Engineer: The target is a leucine-rich repeat family protein from Parabasalia, possibly a single domain of it: MKRLTVDIIMKAPAFRNTLKERELDLRGLKIPRVENLGCTQDQFDVIDFSNNQIETLEDFPLLKRLTTLLINNNLIKKVAENFPDTCPNIKSIMLTNNNIRTFSDISPLTRCNEIQYLSLMENPITKIEDYRLIAIKLFSKLKYLDFQKVTEIERQKAKELTLT

The starting design is a 92-residue minibinder: SRPSFSEYLELLNKILEIDLDDFKKEVEKMSPEEREELAKFFQKLYYDILYNLFLFYIKSGGDDDFDDFFPELFEKMREKFSEIMSAFEEAQ

Co-folded model of the target and the binder:
């Protein structure tokens, strides 16, 4: 089982991306869990965990600078209750192709009050009746969901939605 | 380093040009394990391309052209990758 060690993190590519953001590339390392991110010293705007084997969004230290988290192509099925406390300024979370089944699996994310960009494409949760309107209702600042702009008509329909 | 916008578009065009009938024949020749590995490769590739094209249009280009261009591109990508992934399911 591969571990996310301090040595791996310190050797990972770190660069300014095309948006002038500090980005850490931890893609494709076959890691099963987030760990040891304290060694980044909260110096990154973006961390990319795509193409790993992570099952739970948990074990983050306090990362105030982190605004974008890329976790595409993992095994995420749940978000830890304390995640919003550890990553309080998240604006963008990409969870494409994971194993999230219900909104309760990600309910802690609703306490991340600044989320503007979210992808849950290719997760079982997308099969829930009224999935898109429910997500728009729960994430009040969302600008894009699943790479599609949230329209004013959709915002109005989401306000009128009765959750049963 | 990461590919440029034009490099991602070239890669996408190569995928869009895949002949589905020929692709299905090749997939049918593979072992179940080989099919699973190739399917995972295409899923990872698809989402890497999708996000990086989206990123280029959201922040670095930052204008109304994103709203006109990207939705059409997104639909083409979604249709083609759905066809590719169905080839793996049909071979099961």
């Amino acid at each position: 089982m591969k571990r996310l060690t301090v040595d791996i993190i310190m050797k990972a590519p770190a660069f300014r991306n095309t948006l002038k953001e500090r980005e850490l590339d931890l893609r494709g390392l076959k890691i099963p869990r987030v760990e040891n991110l304290g060694c980044t010293q909260d110096q990154f705007d973006v961390i990319d965990f795509s193409n790993n084997q992570i099952e739970t969004l948990e074990d983050f230290p306090l990362l105030k600078r982190l605004t974008t988290l890329l976790i595409n192509n993992n095994l995420i099925k749940k978000v830890a209750e304390n995640f919003p406390d550890t990553c309080p300024n998240i604006k963008s979370i990409m969870l494409t192709n994971n194993n999230i089944r219900t909104f309760s699996d990600i309910s802690p994310l609703t306490r991340c009050n600044e989320i503007q960009y979210l992808s849950l494409m290719e997760n079982p949760i997308t099969k829930i009746e009224d999935y898109r309107l429910i997500a728009i209702k729960l994430f009040s600042k969302l600008k894009y969901l699943d790479f599609q702009k949230v329209t004013e008509i959709e915002r109005q329909k989401a306000k009128e939605l009765t959750l049963t | 380093s990461r590919p440029s916008f034009s490099e991602y578009l070239e890669l996408l065009n190569k995928i869009l040009e895949i002949d589905l009938d020929d692709f299905k024949k090749e997939v049918e020749k593979m072992s179940p394990e080989e099919r699973e590995e190739l399917a995972k490769f295409f899923q990872k590739l698809y989402y890497d391309i999708l996000y990086n094209l989206f990123l280029f249009y959201i922040k670095s280009g930052g204008d109304d052209d994103f709203d006109d261009f990207f939705p059409e591109l997104f639909e083409k990508m979604r249709e083609k990758f759905s066809e590719i992934m169905s080839a793996f399911e049909e071979a099961q």

Where do they meet?

Analyst: Binder helix 3 lies across the target's strands and adjoining loops, and helix 4 reaches target M121, F147 and Q148. The site has a charged patch at E23, D25, R27 and D48, an asparagine-rich stretch including N72 and N73, and hydrophobic ground at L70, M94, M121, Y117, Y144 and F147. All structures and binding effects here are computed, not observed. Each trial modifies the best design so far, the reference.

Engineer: Do the binder swaps K44Q and Y47N weaken binding?

Analyst: No, it is predicted to strengthen, and both stay. On helix 3, Q44 keeps the lysine's contact with target N51. Y47 lies against target N73, T96, N97 and E122, whereas N47 touches N72 and hydrogen-bonds to N73. Binder Q43 gains a hydrogen bond to target E122. A smaller residue may suit this polar stretch, though neither swap is isolated.

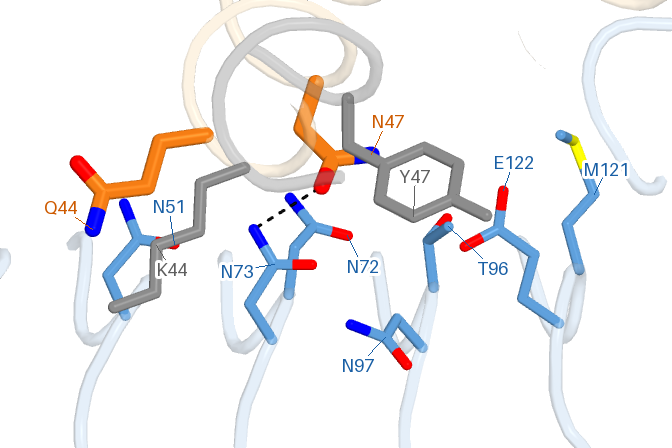
Y47N and K44Q near target N51, N72 and N73, with old side chains gray, new ones orange and target residues blue. In every panel, a dashed line is a polar contact in that particular model; the text counts only contacts that most of the models share.

Engineer: What happens with S6E and N52R?

Analyst: Binding likely goes up, and both join the reference. Position 6, on helix 1, has no lasting target contact either way. Neither does N52 on helix 3, but R52 forms salt bridges with target E23 and D48, while binder R2 gives up E23. A long cation reaching the acidic patch is the probable explanation.

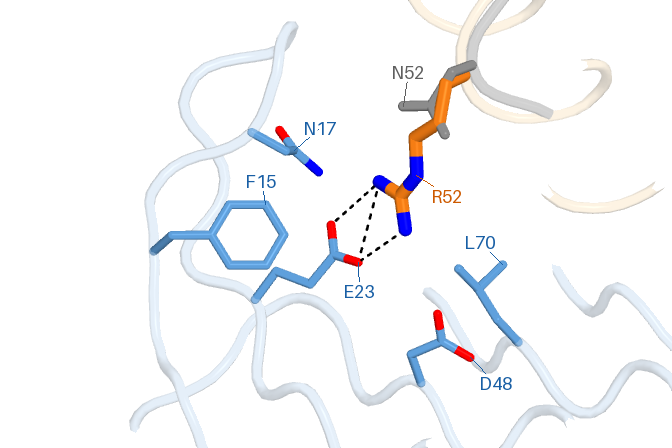
N52R with target E23 and D48.

Engineer: Is the variant with R2W and F54I worse than the reference?

Analyst: Yes, far worse by prediction. In the N-terminal loop, W2 still touches target F15 but cannot keep the arginine's salt bridge to D25. On helix 3, F54 nestles against target Y117, Y144 and F147, while I54 holds none of them. Losing that aromatic fit may be the larger cost.

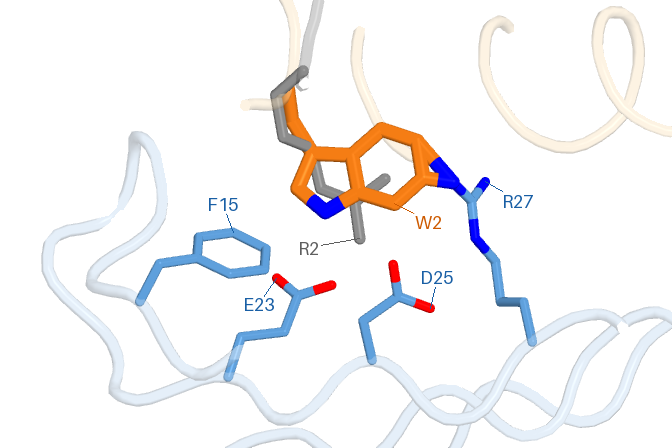
R2W with target F15, D25 and R27.

Engineer: Are Y51W and F81K a gain or a loss?

Analyst: Seemingly neither; the predicted tie leaves the reference unchanged. W51 on helix 3 retains the tyrosine's contacts with target L70, M94 and F147 and adds T68. On helix 4, F81 only grazes target E122, whereas K81 forms a salt bridge with it. Binder Q43 loses its hydrogen bond to E122, perhaps offsetting that.

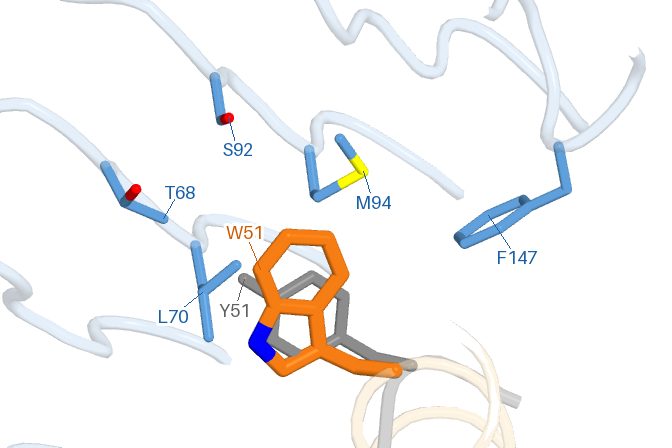
Y51W with target T68, L70, M94 and F147.

Engineer: Would a variant with R2P and F74V outcompete the reference?

Analyst: No, it is expected to lose by a wide margin. P2 keeps target F15 but drops the D25 salt bridge. F74 on helix 4 covers target M121, F147 and Q148, and valine appears too short to reach them.

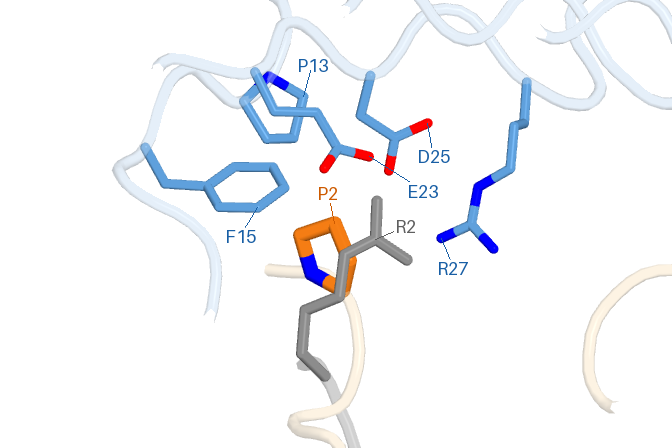
R2P with target F15, D25 and R27.

Engineer: Do Q43H and F54V make a weaker binder?

Analyst: Yes, much weaker in the model. H43 on helix 3 preserves the glutamine's contact with target N97 and hydrogen bond to E122. V54 keeps target F147 but loses Y117 and Y144, so suspicion again falls on shrinking position 54.

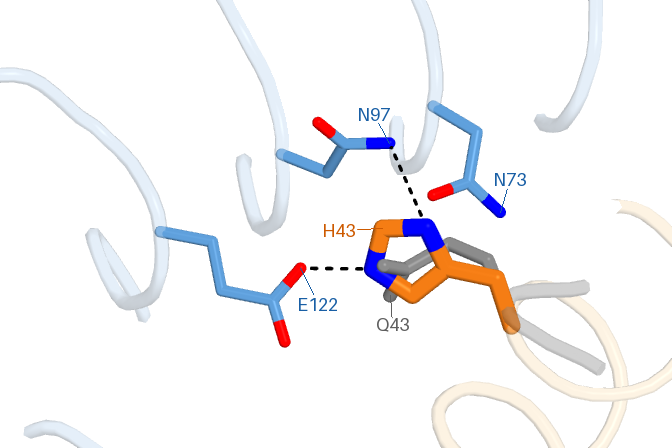
Q43H with target N73, N97 and E122.

Engineer: What do N47A and R78K do to binding?

Analyst: It likely rises, and both are carried forward. A47 still touches target N72, giving up T96 and the hydrogen bond to N73. Binder Q43 now makes a backbone hydrogen bond with N73, and binder Y46 and L50 gain contact with target M121. Position 78 on helix 4 only brushes target Q148 either way. Alanine may let helix 3 settle more snugly.

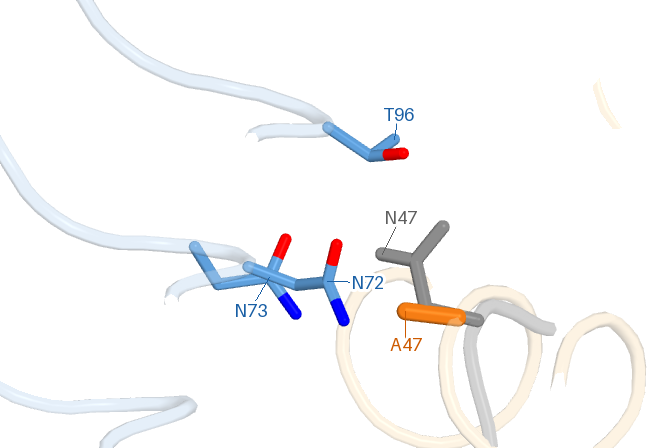
N47A with target N72, N73 and T96.

Engineer: Is the variant with I58V and D68A worse than the reference?

Analyst: Yes, it is predicted to be worse. V58 on helix 3 keeps the isoleucine's contact with target Y144 and adds Y117, and loop position 68 stays off the target. Binder Q43 loses its bond with target N73, and binder K59 leaves T18, but the contacts at the swapped positions don't explain the decline.

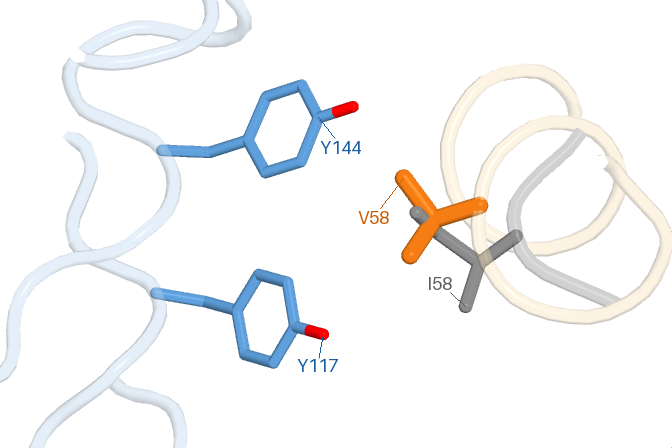
I58V with target Y117 and Y144.

Engineer: Do R2P and Y51T amount to a gain or a loss?

Analyst: Seemingly a wash in predicted binding, so neither is kept. P2 touches target P13, F15 and D25 without a salt bridge. T51 maintains the tyrosine's contacts with target L70 and M94 and hydrogen-bonds to N72. Position 51 apparently needs no ring. Proline looks tolerable too, which points to F74V in the earlier pairing.

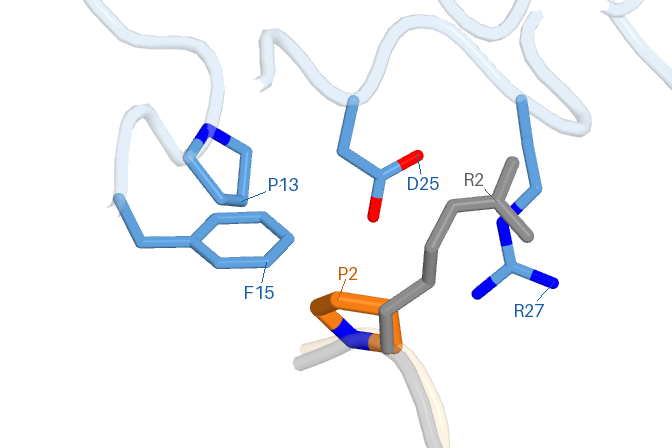
R2P with target P13, F15, D25 and R27, the old binder laid onto the new pose.

Engineer: Would R2M with Q44S outcompete the reference?

Analyst: Plausibly not; they are modelled as evenly matched, and the reference stands. M2 keeps target F15, shedding both the attraction to D25 and the like charge near R27, which may cancel. S44 turns the glutamine's contact with target N51 into a hydrogen bond.

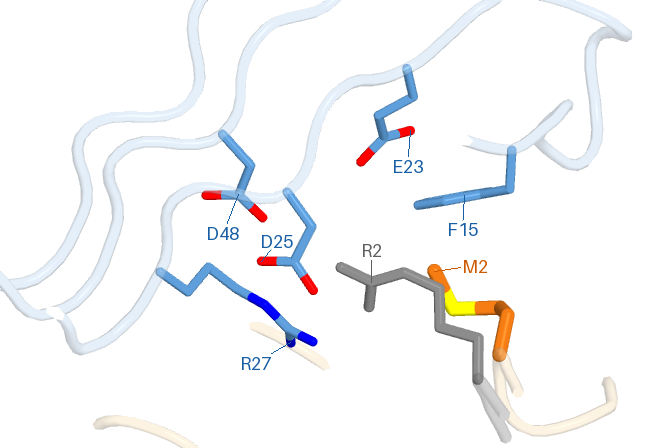
R2M with target F15, D25 and R27.

Engineer: Do Y46I and K59L weaken binding?

Analyst: No, predicted binding is about unchanged, and neither is adopted. On helix 3, I46 loses the tyrosine's contact with target M121, and L59 touches target Y117 instead of T18 and L19. The old contacts seem dispensable, or are offset by the new one.

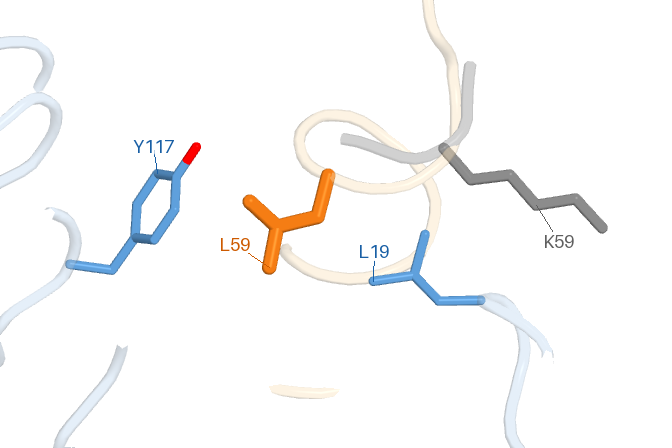
K59L with target L19 and Y117, the old binder laid onto the new pose.

Engineer: What happens with R2Y and F70M?

Analyst: Binding likely goes down. Y2 retains only target F15, much as methionine does. On helix 4, F70 rests against target F147, but M70 does not, and binder F74 also loses F147 and Q148. The ring at 70 may help hold that aromatic cluster together.

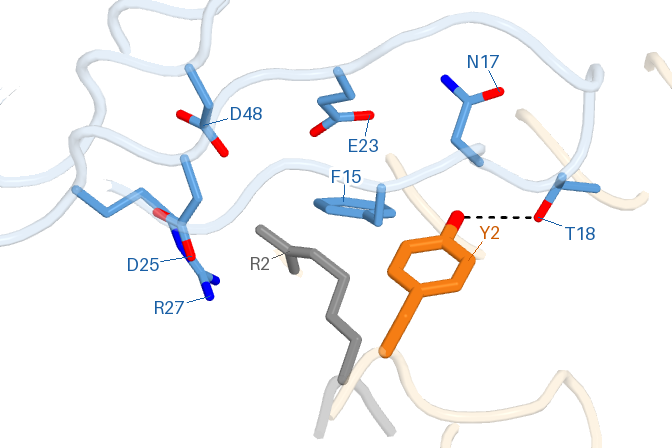
R2Y with target F15, D25 and R27.

Engineer: Is the variant with R2P and L50K worse than the reference?

Analyst: Yes, predicted to be far worse. P2 again touches target F15 and D25 with no salt bridge. L50 on helix 3 sits against target M121 and F147; K50 keeps only F147, and binder Y46 loses M121 as well. Since proline can be tolerated, a charge on this hydrophobic patch is the likelier cause.

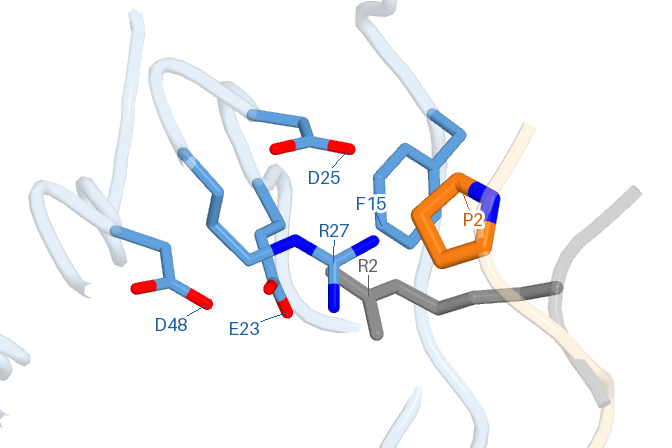
R2P with target F15, D25 and R27.

Engineer: Gain or loss for F54Y and L55F?

Analyst: Seemingly a large loss in the predictions. Y54 keeps target Y144 and F147 but loses Y117. Beside it, L55 touches target T18 and L19, whereas F55 lies against S92, M94 and Y117. Binder F70 also leaves target F147. Added bulk may disturb the fit, and either swap could be responsible.

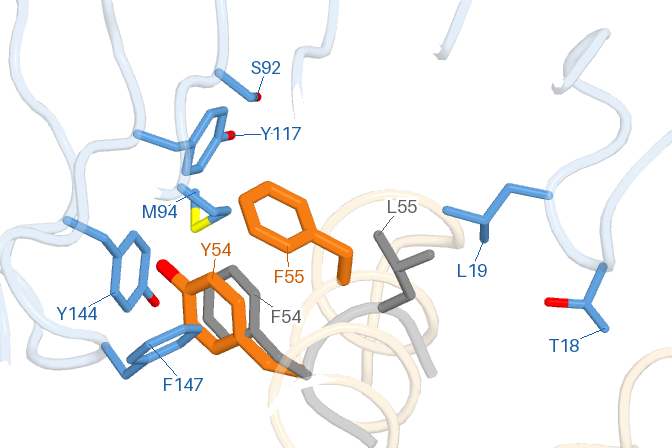
F54Y and L55F with target T18, L19, M94, Y117, Y144 and F147.

Engineer: Would F54L with D63N outcompete the reference?

Analyst: No, it is expected to lose heavily. L54 holds target Y144 and F147 but misses Y117. In the binder's loop, D63 forms a salt bridge with target K149, and neutral N63 loses contact altogether. Both changes plausibly cost something.

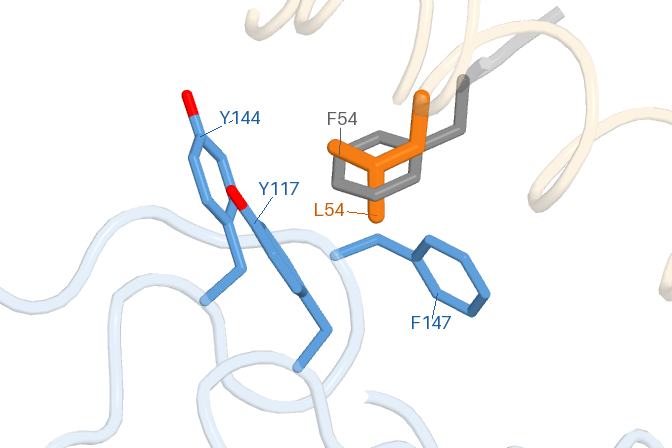
F54L with target Y117, Y144 and F147.

Engineer: Do L50M and F74Y make a weaker binder?

Analyst: Yes, weaker by prediction. M50 retains the leucine's contacts with target M121 and F147. Y74 keeps F147 but loses M121 and Q148, while binder F70 loses F147 and binder D48 loses its salt bridge to target R27. The added hydroxyl may fit poorly in this cluster.

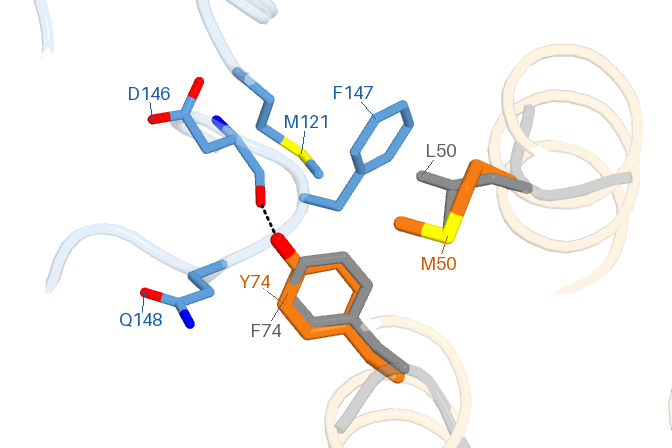
F74Y and L50M with target M121, F147 and Q148.

Engineer: Which design is best overall?

Analyst: The one from trial 7, carrying S6E, K44Q, Y47A, N52R and R78K relative to the start. It is predicted to bind far better, with a confidently modelled interface: SRPSFEEYLELLNKILEIDLDDFKKEVEKMSPEEREELAKFFQQLYADILYRLFLFYIKSGGDDDFDDFFPELFEKMKEKFSEIMSAFEEAQ

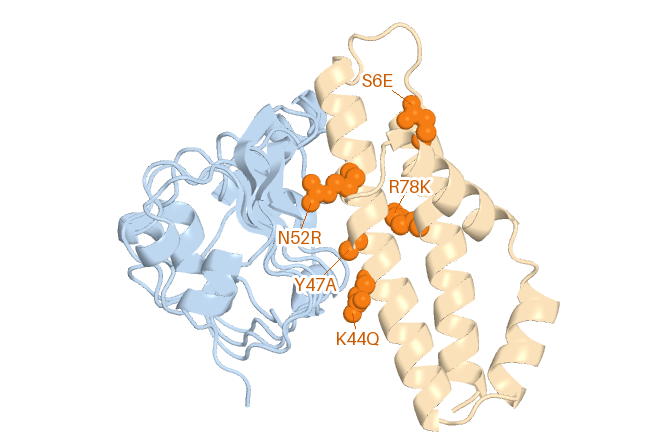
The final complex, with the target pale blue, the binder pale orange and side chains that differ from the start as orange spheres.

Engineer: What does this target want from a binder?

Analyst: The predictions favor a hydrophobic cluster around target F147: binder F54 also reaching Y117 and Y144, L50 and F74 covering M121, and F70 alongside. They favor arginine at binder 52 facing target E23 and D48, and a small residue at 47 beside target N72. Binder L55 and the D63 salt bridge to target K149 look worth retaining, while binder positions 2, 44, 46, 51 and 59 appear more forgiving. Swaps come in pairs, so individual credit remains an inference, but the predictions argue against a charge at 50 and against replacing the phenylalanines at 54, 70 or 74, even with tyrosine at 54 or 74.